# Mutating a nanobody against a ribonuclease P protein

The target is the ribonuclease P protein component from an unclassified Elusimicrobiota bacterium.

Target sequence: MKKFAFSRTARLRLKKDFEAVFAEARKTITSDLVMWHSGGDAEKKIGLMVSKKTGGAVQRNRLKRLLREAFRLSKDELKGSARLIIYPKAGCAIKNLAQARTALDTIWHKARLKK

Starting nanobody, numbered sequentially along the chain: QVQLVESGGGLVQAGGSLRLSCAASGRSLSAFSLGWFRQAPGKEREIVGAINWIDDSTYYADSVRGRVTISRDYAQNTVYLQMNSLKPEDTAVYYCAANGPRLDVDISKRGNYDYWGQGTQVTVSS

Predicted structure:
């Protein structure tokens, strides 16, 4: 099914794409995450920023993978188009996929992005 | 690529208040931390306070803590420095400065700022 195919187009990859989101974005903050979002594209896309304060490269890459997978599984709950940049705060509680999905749901609700 | 213009300086009596503005053009301030600095004659440029672009946390120098507040207006792409209970030793040229969209940057350090305004004079009379 298409929902299991995570193409490269679901990720923000280029510096200019991050800057475009930042230029027009609304920012939302929760206990675990900071998120910038903007519309414009038909596809839902995510970019991630993880501070070195979170841990070593293995820990940071694991957190990125958890958030990407949570996004993949949950993105159909988002209204329309959305370009997202997610920053997990230092000391965030996210340790597993379920917690990552809950953190996304919380910040999406706060930003009024849920269907 | 970012231009910063300060305004709102002037002459004010001790105990008074003043609000400085830093208007940005060329790029959104949602992607930059902004610091306010000041320089009195014969002294080095020193931080007054700063606001982090990611989480909006603030830093204030001890000399001004409790007397200044930094806020943002994203619609006007402008950051403000509200100064209260002004003292003659607050007399200086005030500068706003911005850094790029970088993680893990100490916003209290002058050397971490890439873009600078031309400054606005604040004079506090006794």
């Amino acid at each position: 099914m298409k929902k299991f195919a995570f193409s490269r187009t679901a990720r923000l990859r280029l510096k200019k794409d991050f800057e475009a989101v930042f230029a027009e974005a609304r920012k939302t903050i929760t206990s675990d995450l900071v998120m910038w979002h903007s519309g414009g594209d038909a596809e839902k896309k995510i970019g991630l920023m993880v501070s070195k304060k979170t841990g070593g490269a293995v820990q940071r890459n694991r957190l990125k993978r958890l958030l990407r997978e949570a996004f993949r599984l949950s993105k159909d709950e988002l209204k329309g188009s959305a370009r997202l940049i997610i920053y997990p705060k230092a000391g965030c509680a996210i340790k597993n996929l379920a917690q990552a999905r809950t953190a996304l749901d919380t910040i999406w609700h706060k930003a009024r992005l849920k269907k | 690529q970012v231009q910063l213009v300060e305004s709102g300086g002037g002459l004010v009596q001790a105990g008074g208040s003043l609000r400085l503005s830093c208007a940005a053009s060329g790029r959104s301030l949602s992607a930059f931390s902004l610091g306010w600095f000041r320089q009195a004659p014969g002294k080095e440029r020193e931080i007054v306070g700063a606001i982090n672009w990611i989480d909006d946390s603030t830093y204030y120098a001890d000399s001004v803590r409790g007397r200044v507040t930094i806020s943002r207006d994203y619609a006007q792409n402008t950051v403000y420095l509200q100064m209260n209970s002004l003292k003659p030793e607050d007399t200086a040229v005030y500068y706003c400065a911005a850094n790029g969209p970088r993680l893990d940057v100490d916003i209290s350090k002058r050397g971490n700022y890439d873009y600078w305004g031309q400054g606005t004079q604040v004079t506090v009379s006794s």

All structures and binding effects here are computed predictions, not measurements.

1. L103->W changes a CDR3 leucine that rests against the target's M49 and Y87. The variant is predicted to bind worse than its parent, the starting design, and is dropped. Tryptophan adds contacts with the target's F22 and W36, but the binder's W53 loses M49. The two large rings probably compete for the same surface.

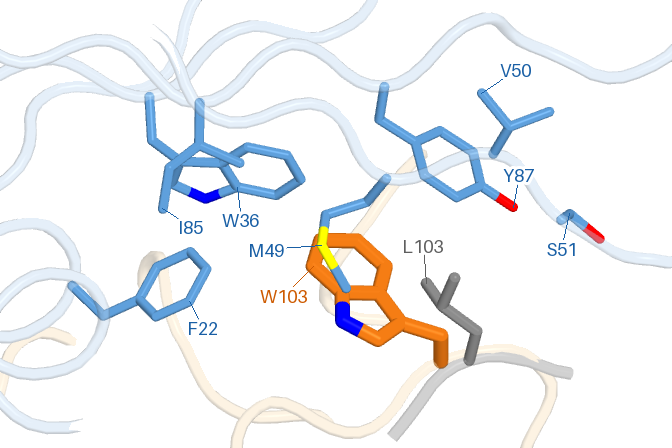
L103->W near target F22, W36, M49 and Y87, with the old side chain in gray, the new one in orange and target residues in blue. Throughout, dashed lines are the polar contacts of just the one model drawn; a bond that most other predictions lack is treated as absent in the text.

2. L103->V gives that same leucine, beside target M49 and Y87, a shorter side chain. The modeled complex appears as stable as the parent's, so the parent stays. Valine holds both contacts and adds the target's S51, suggesting that a compact aliphatic group is enough here.

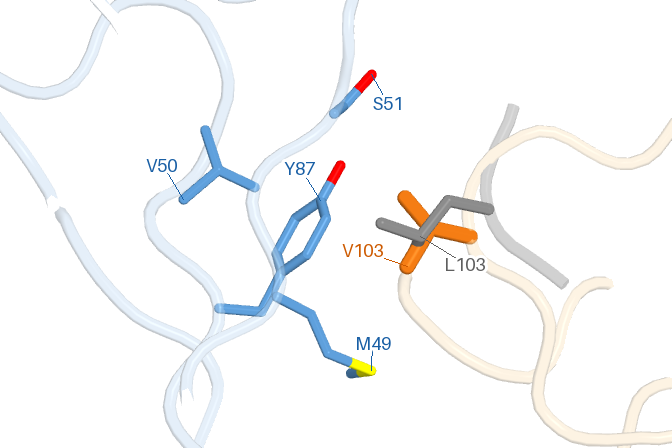
L103->V with target M49, V50, S51 and Y87.

3. R27->H replaces a CDR1 arginine that forms a salt bridge with the target's E19. The variant is a predicted equal of the parent and is not kept. Histidine lies against target A23, and the binder's S28 gains a backbone hydrogen bond to that alanine. Either these make up for the salt bridge or it contributes little.

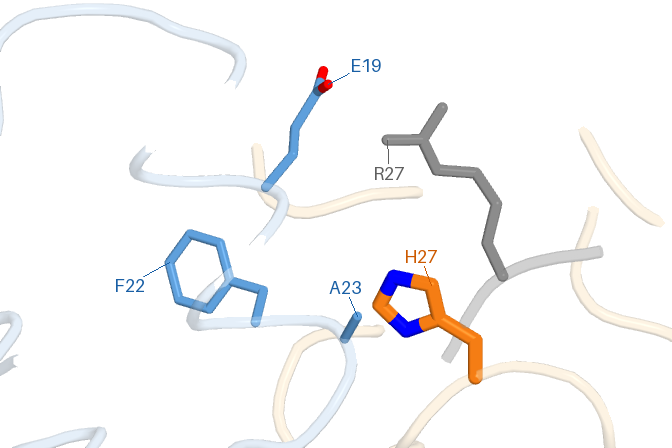
R27->H with target E19, F22 and A23.

4. K109->R alters a CDR3 lysine that has no lasting contact with the target. The mutation has no predicted effect, and the parent stands. Arginine keeps the charge and also stays clear of the target.

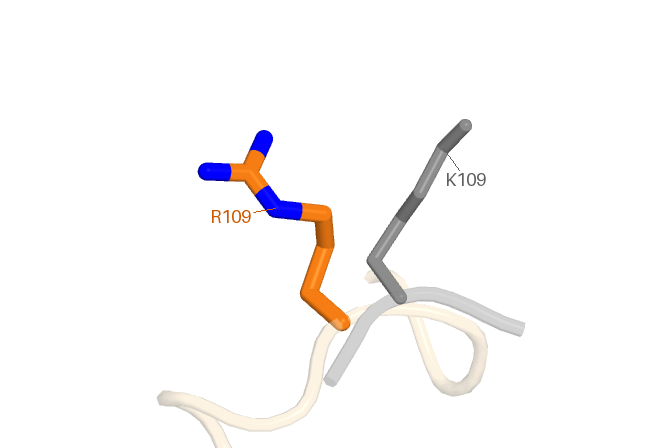
K109->R, with no target residue near enough to draw.

5. D56->R reverses the charge of a CDR2 aspartate paired with the target's K27. This binder is expected to engage the target less tightly than the parent and is set aside. Arginine reaches target I29 but puts a positive charge near K27, likely turning an attraction into a repulsion.

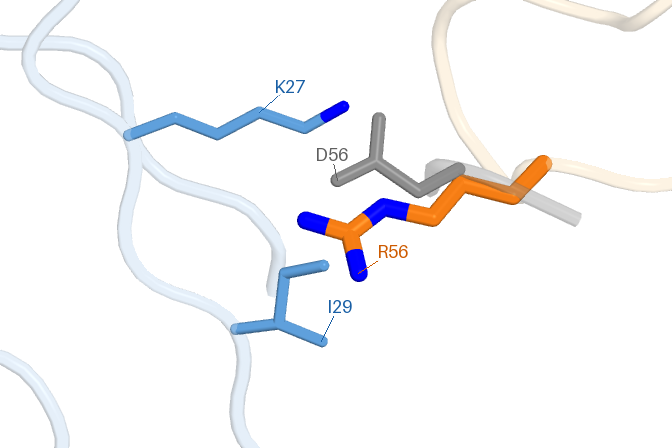
D56->R with target K27 and I29.

6. A31->L enlarges a CDR1 alanine that touches the target's F22. Predicted binding is on par with the parent's, so alanine stays. Leucine also meets F22, but the binder shifts its pose, apparently accommodating the bulk without profiting from it.

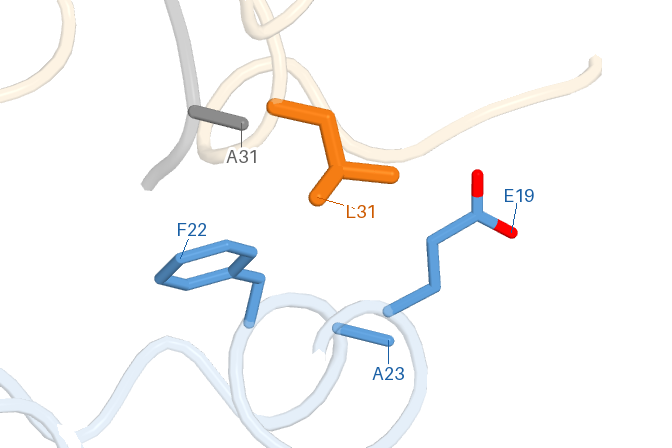
A31->L with target E19, F22 and A23.

7. D104->S changes a CDR3 aspartate that sits against the target's S51 and hydrogen-bonds to both S51 and the backbone of K52. The variant is predicted to bind worse and is dropped. Serine makes no steady contact, and the binder's W53 loses target M49. Serine seems too short to replace the carboxylate, and it lacks the negative charge that would suit this lysine-rich stretch.

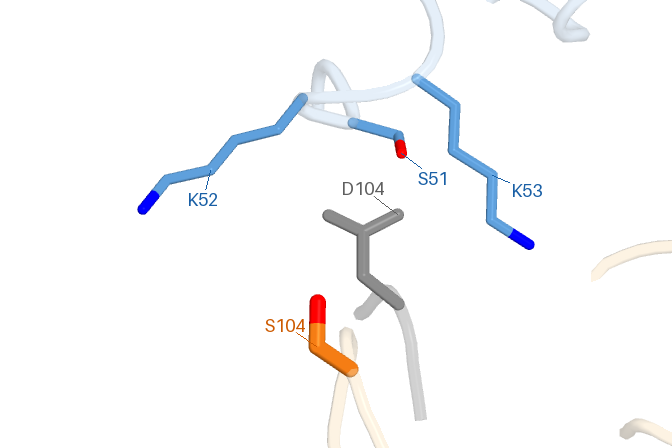
D104->S with target S51, K52 and K53.

8. S28->T adds a methyl group to a CDR1 serine that only grazes the target's F22 and A23. The modeled complex looks about as stable as the parent's, and serine is retained. Threonine settles against target A23 and E24, but this extra contact evidently counts for little.

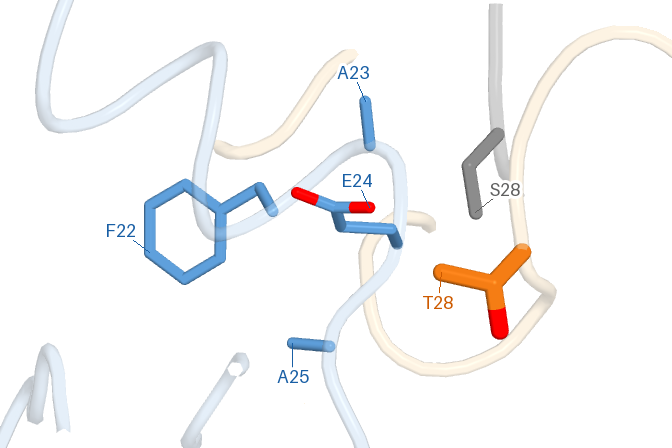
S28->T with target F22, A23, E24 and A25.

9. I54->L moves the branch point of a CDR2 side chain that lies on the target's W36 and Y87. The variant is predicted to be an equivalent binder, and the parent is unchanged. Leucine touches the same aromatic rings, so in this setting the isomers look interchangeable.

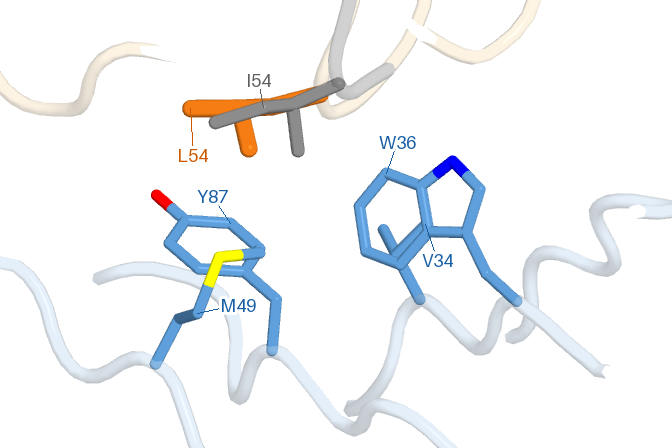
I54->L with target V34, W36, M49 and Y87.

10. D104->E lengthens the aspartate that hydrogen-bonds to target S51 and the K52 backbone. The predicted effect is unfavorable, and aspartate stays. Glutamate only brushes those residues, and the hydrogen bonds are gone. Together with the serine variant, this suggests that charge alone is insufficient and the carboxylate must sit at the right distance.

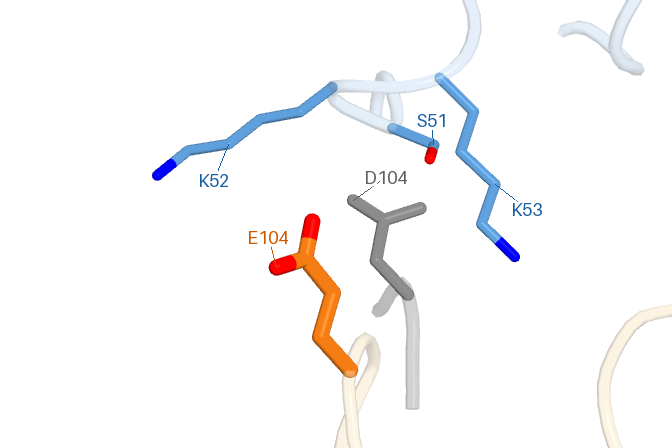
D104->E with target S51, K52 and K53.

11. W53->L replaces a CDR2 tryptophan that covers the target's F22, W36 and M49 and hydrogen-bonds through its backbone to K27. This binder is predicted to engage the target more tightly and becomes the new parent. Leucine keeps only the backbone bond, and the binder's D56 loses its salt bridge to K27. However, CDR1 gains ground: S30 hydrogen-bonds to target K27 and W36, and A31 reaches W36. Removing the bulky ring probably lets that loop move in.

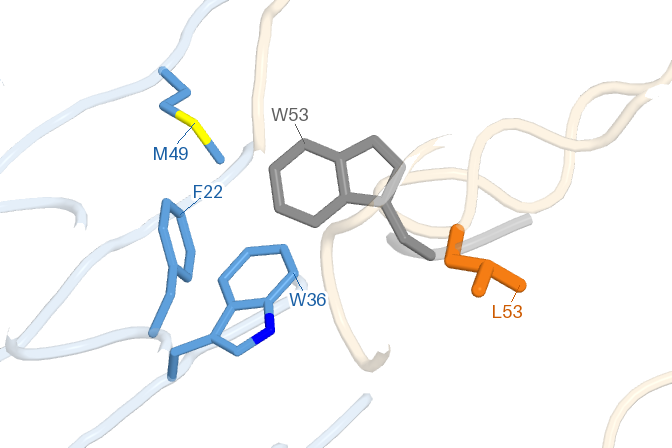
W53->L with target F22, W36 and M49.

12. L53->D puts a charge at the new leucine, whose contact with the target is the backbone bond to K27. Predicted binding is far weaker than the parent's, so leucine remains. The backbone bond survives, but the binder's S30 loses its hydrogen bond to target W36, and its D55 loses a salt bridge to target K53 and a hydrogen bond to Y87. A carboxylate beside this nonpolar patch may unsettle the surrounding loops.

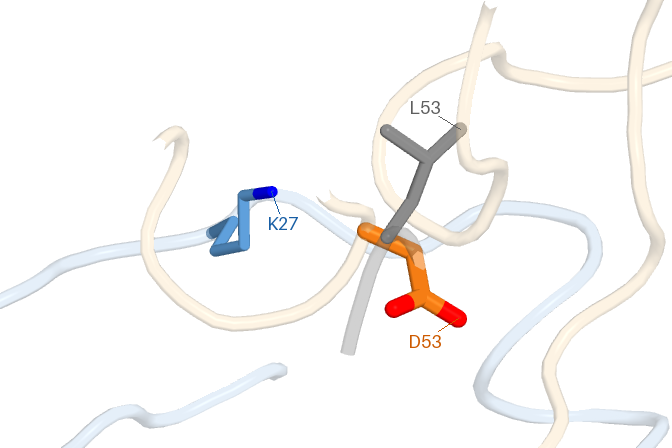
L53->D with target K27.

13. S30->P changes the CDR1 serine that hydrogen-bonds to target W36 and, through its backbone, to K27. The variant is predicted to bind far worse and is dropped. Proline, which has neither a hydroxyl nor a backbone NH, loses both bonds and lies against target F22. The binder's F32 picks up F22 and M49, but A31 leaves F22 and W36, I54 leaves M49, and R72 comes near the like-charged target K27. The serine's bonds probably help hold the whole arrangement in place.

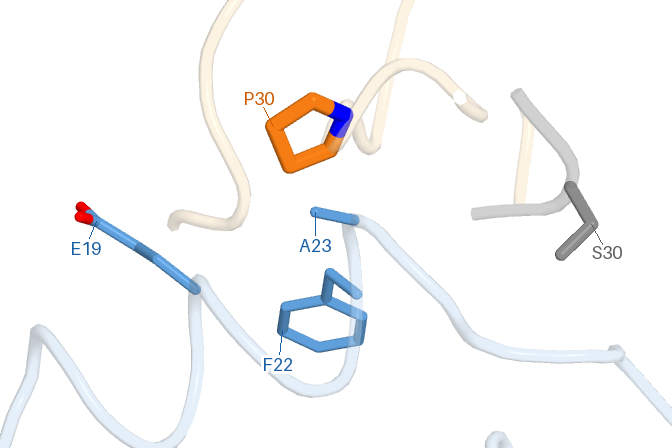
S30->P with target E19, F22 and A23, the old binder overlaid on the new pose.

14. I54->L is now made alongside L53, in a parent whose isoleucine touches target W36, M49 and Y87. The modeled complex appears more stable, and this variant becomes the parent. Leucine keeps those contacts and extends to F22. The same mutation was neutral beside W53, so it plausibly uses space that the tryptophan once filled.

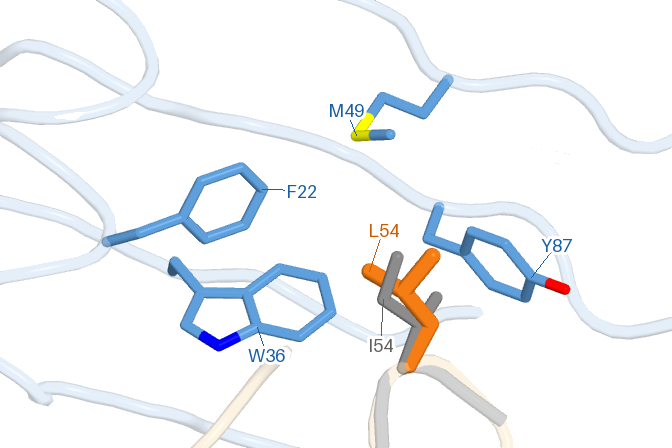
I54->L with target F22, W36, M49 and Y87.

15. R27->K swaps the CDR1 arginine, which in this parent only skims the target's E19. The variant is predicted to bind about equally well, and arginine stays. Lysine is just as loosely engaged, which fits the histidine result in suggesting that little depends on this side chain.

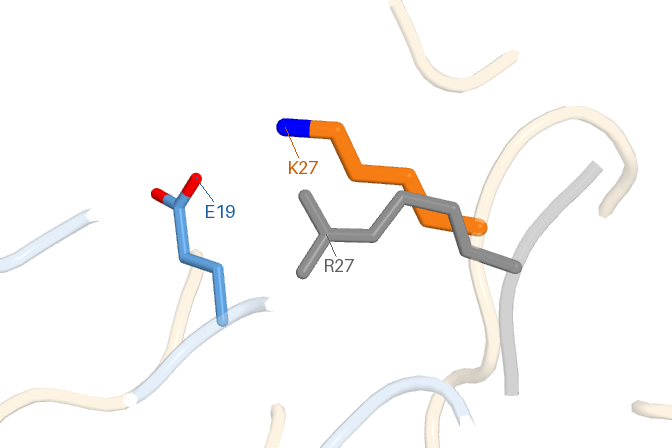
R27->K with target E19.

16. L53->T puts a smaller, polar residue at the position whose backbone bonds to target K27. The mutation is computed to be unfavorable and is not kept. That bond persists and the binder's D56 regains its salt bridge to K27, but its R72 also approaches that lysine. In CDR1, S30 loses its bonds to K27 and W36, and S28 leaves target A25. Leucine may support the neighboring loop in a way that threonine, aspartate and the bulkier tryptophan do not.

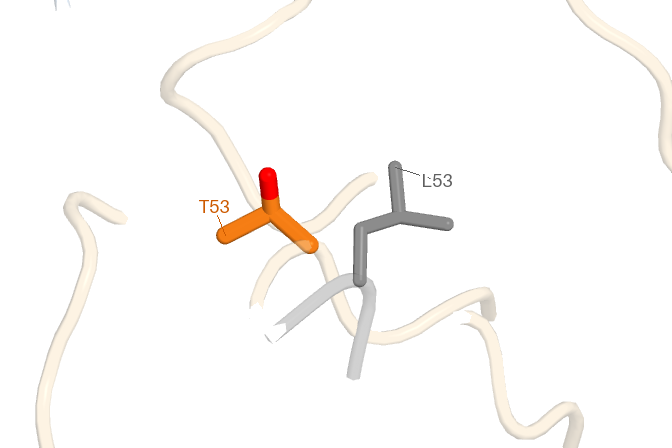
L53->T, with no target residue near enough to draw.

17. L103->F brings an aromatic ring to the CDR3 leucine, which now nestles against target M49, V50, S51 and Y87. This binder is predicted to engage the target far less tightly, so the parent stands. No reliable pose emerges, so contacts cannot explain the result. Since tryptophan also did worse and valine was tolerated in the earlier parent, limited room is a reasonable guess.

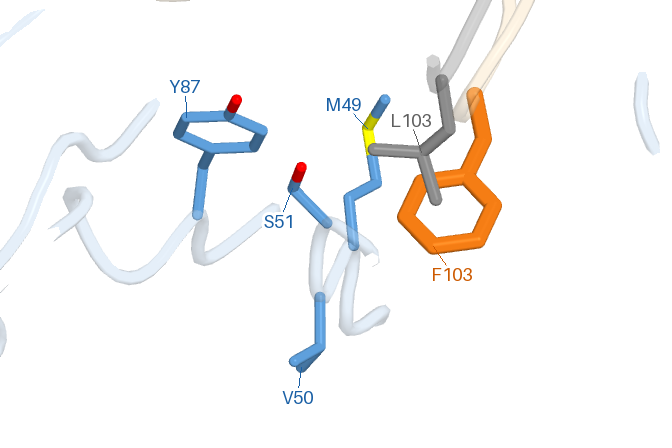
L103->F with target M49, V50, S51 and Y87.

The best design is variant 14, which carries W53->L and I54->L. It is predicted to bind far better than the starting nanobody, with moderate confidence in the modeled interface.

Final sequence: QVQLVESGGGLVQAGGSLRLSCAASGRSLSAFSLGWFRQAPGKEREIVGAINLLDDSTYYADSVRGRVTISRDYAQNTVYLQMNSLKPEDTAVYYCAANGPRLDVDISKRGNYDYWGQGTQVTVSS

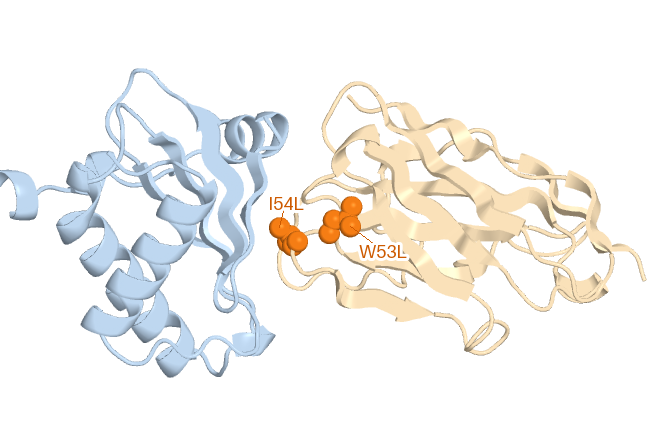
The final complex, with the target in pale blue, the binder in pale orange and the mutated side chains as orange spheres.

The predictions favor a binder that covers the target's nonpolar patch of F22, W36, M49 and Y87 with modest aliphatic side chains. Leucine at binder position 54 spans that patch, helped by A31, P101 and L103. Position 53 does best with leucine, apparently through its effect on neighboring residues.

Around the patch, the models favor precisely placed polar groups. The binder's S30 bonds to target K27 and W36, and its D104 to S51 and the K52 backbone. Its D55 pairs with target K53 and bonds to Y87, though that position was never mutated. The changes tried at binder positions 27, 28, 31 and 109 make little predicted difference.

The predictions argue against aromatic rings at 103, tryptophan or the polar aspartate and threonine at 53, proline at 30, a shorter or longer side chain at 104, and a positive charge facing the target's K27.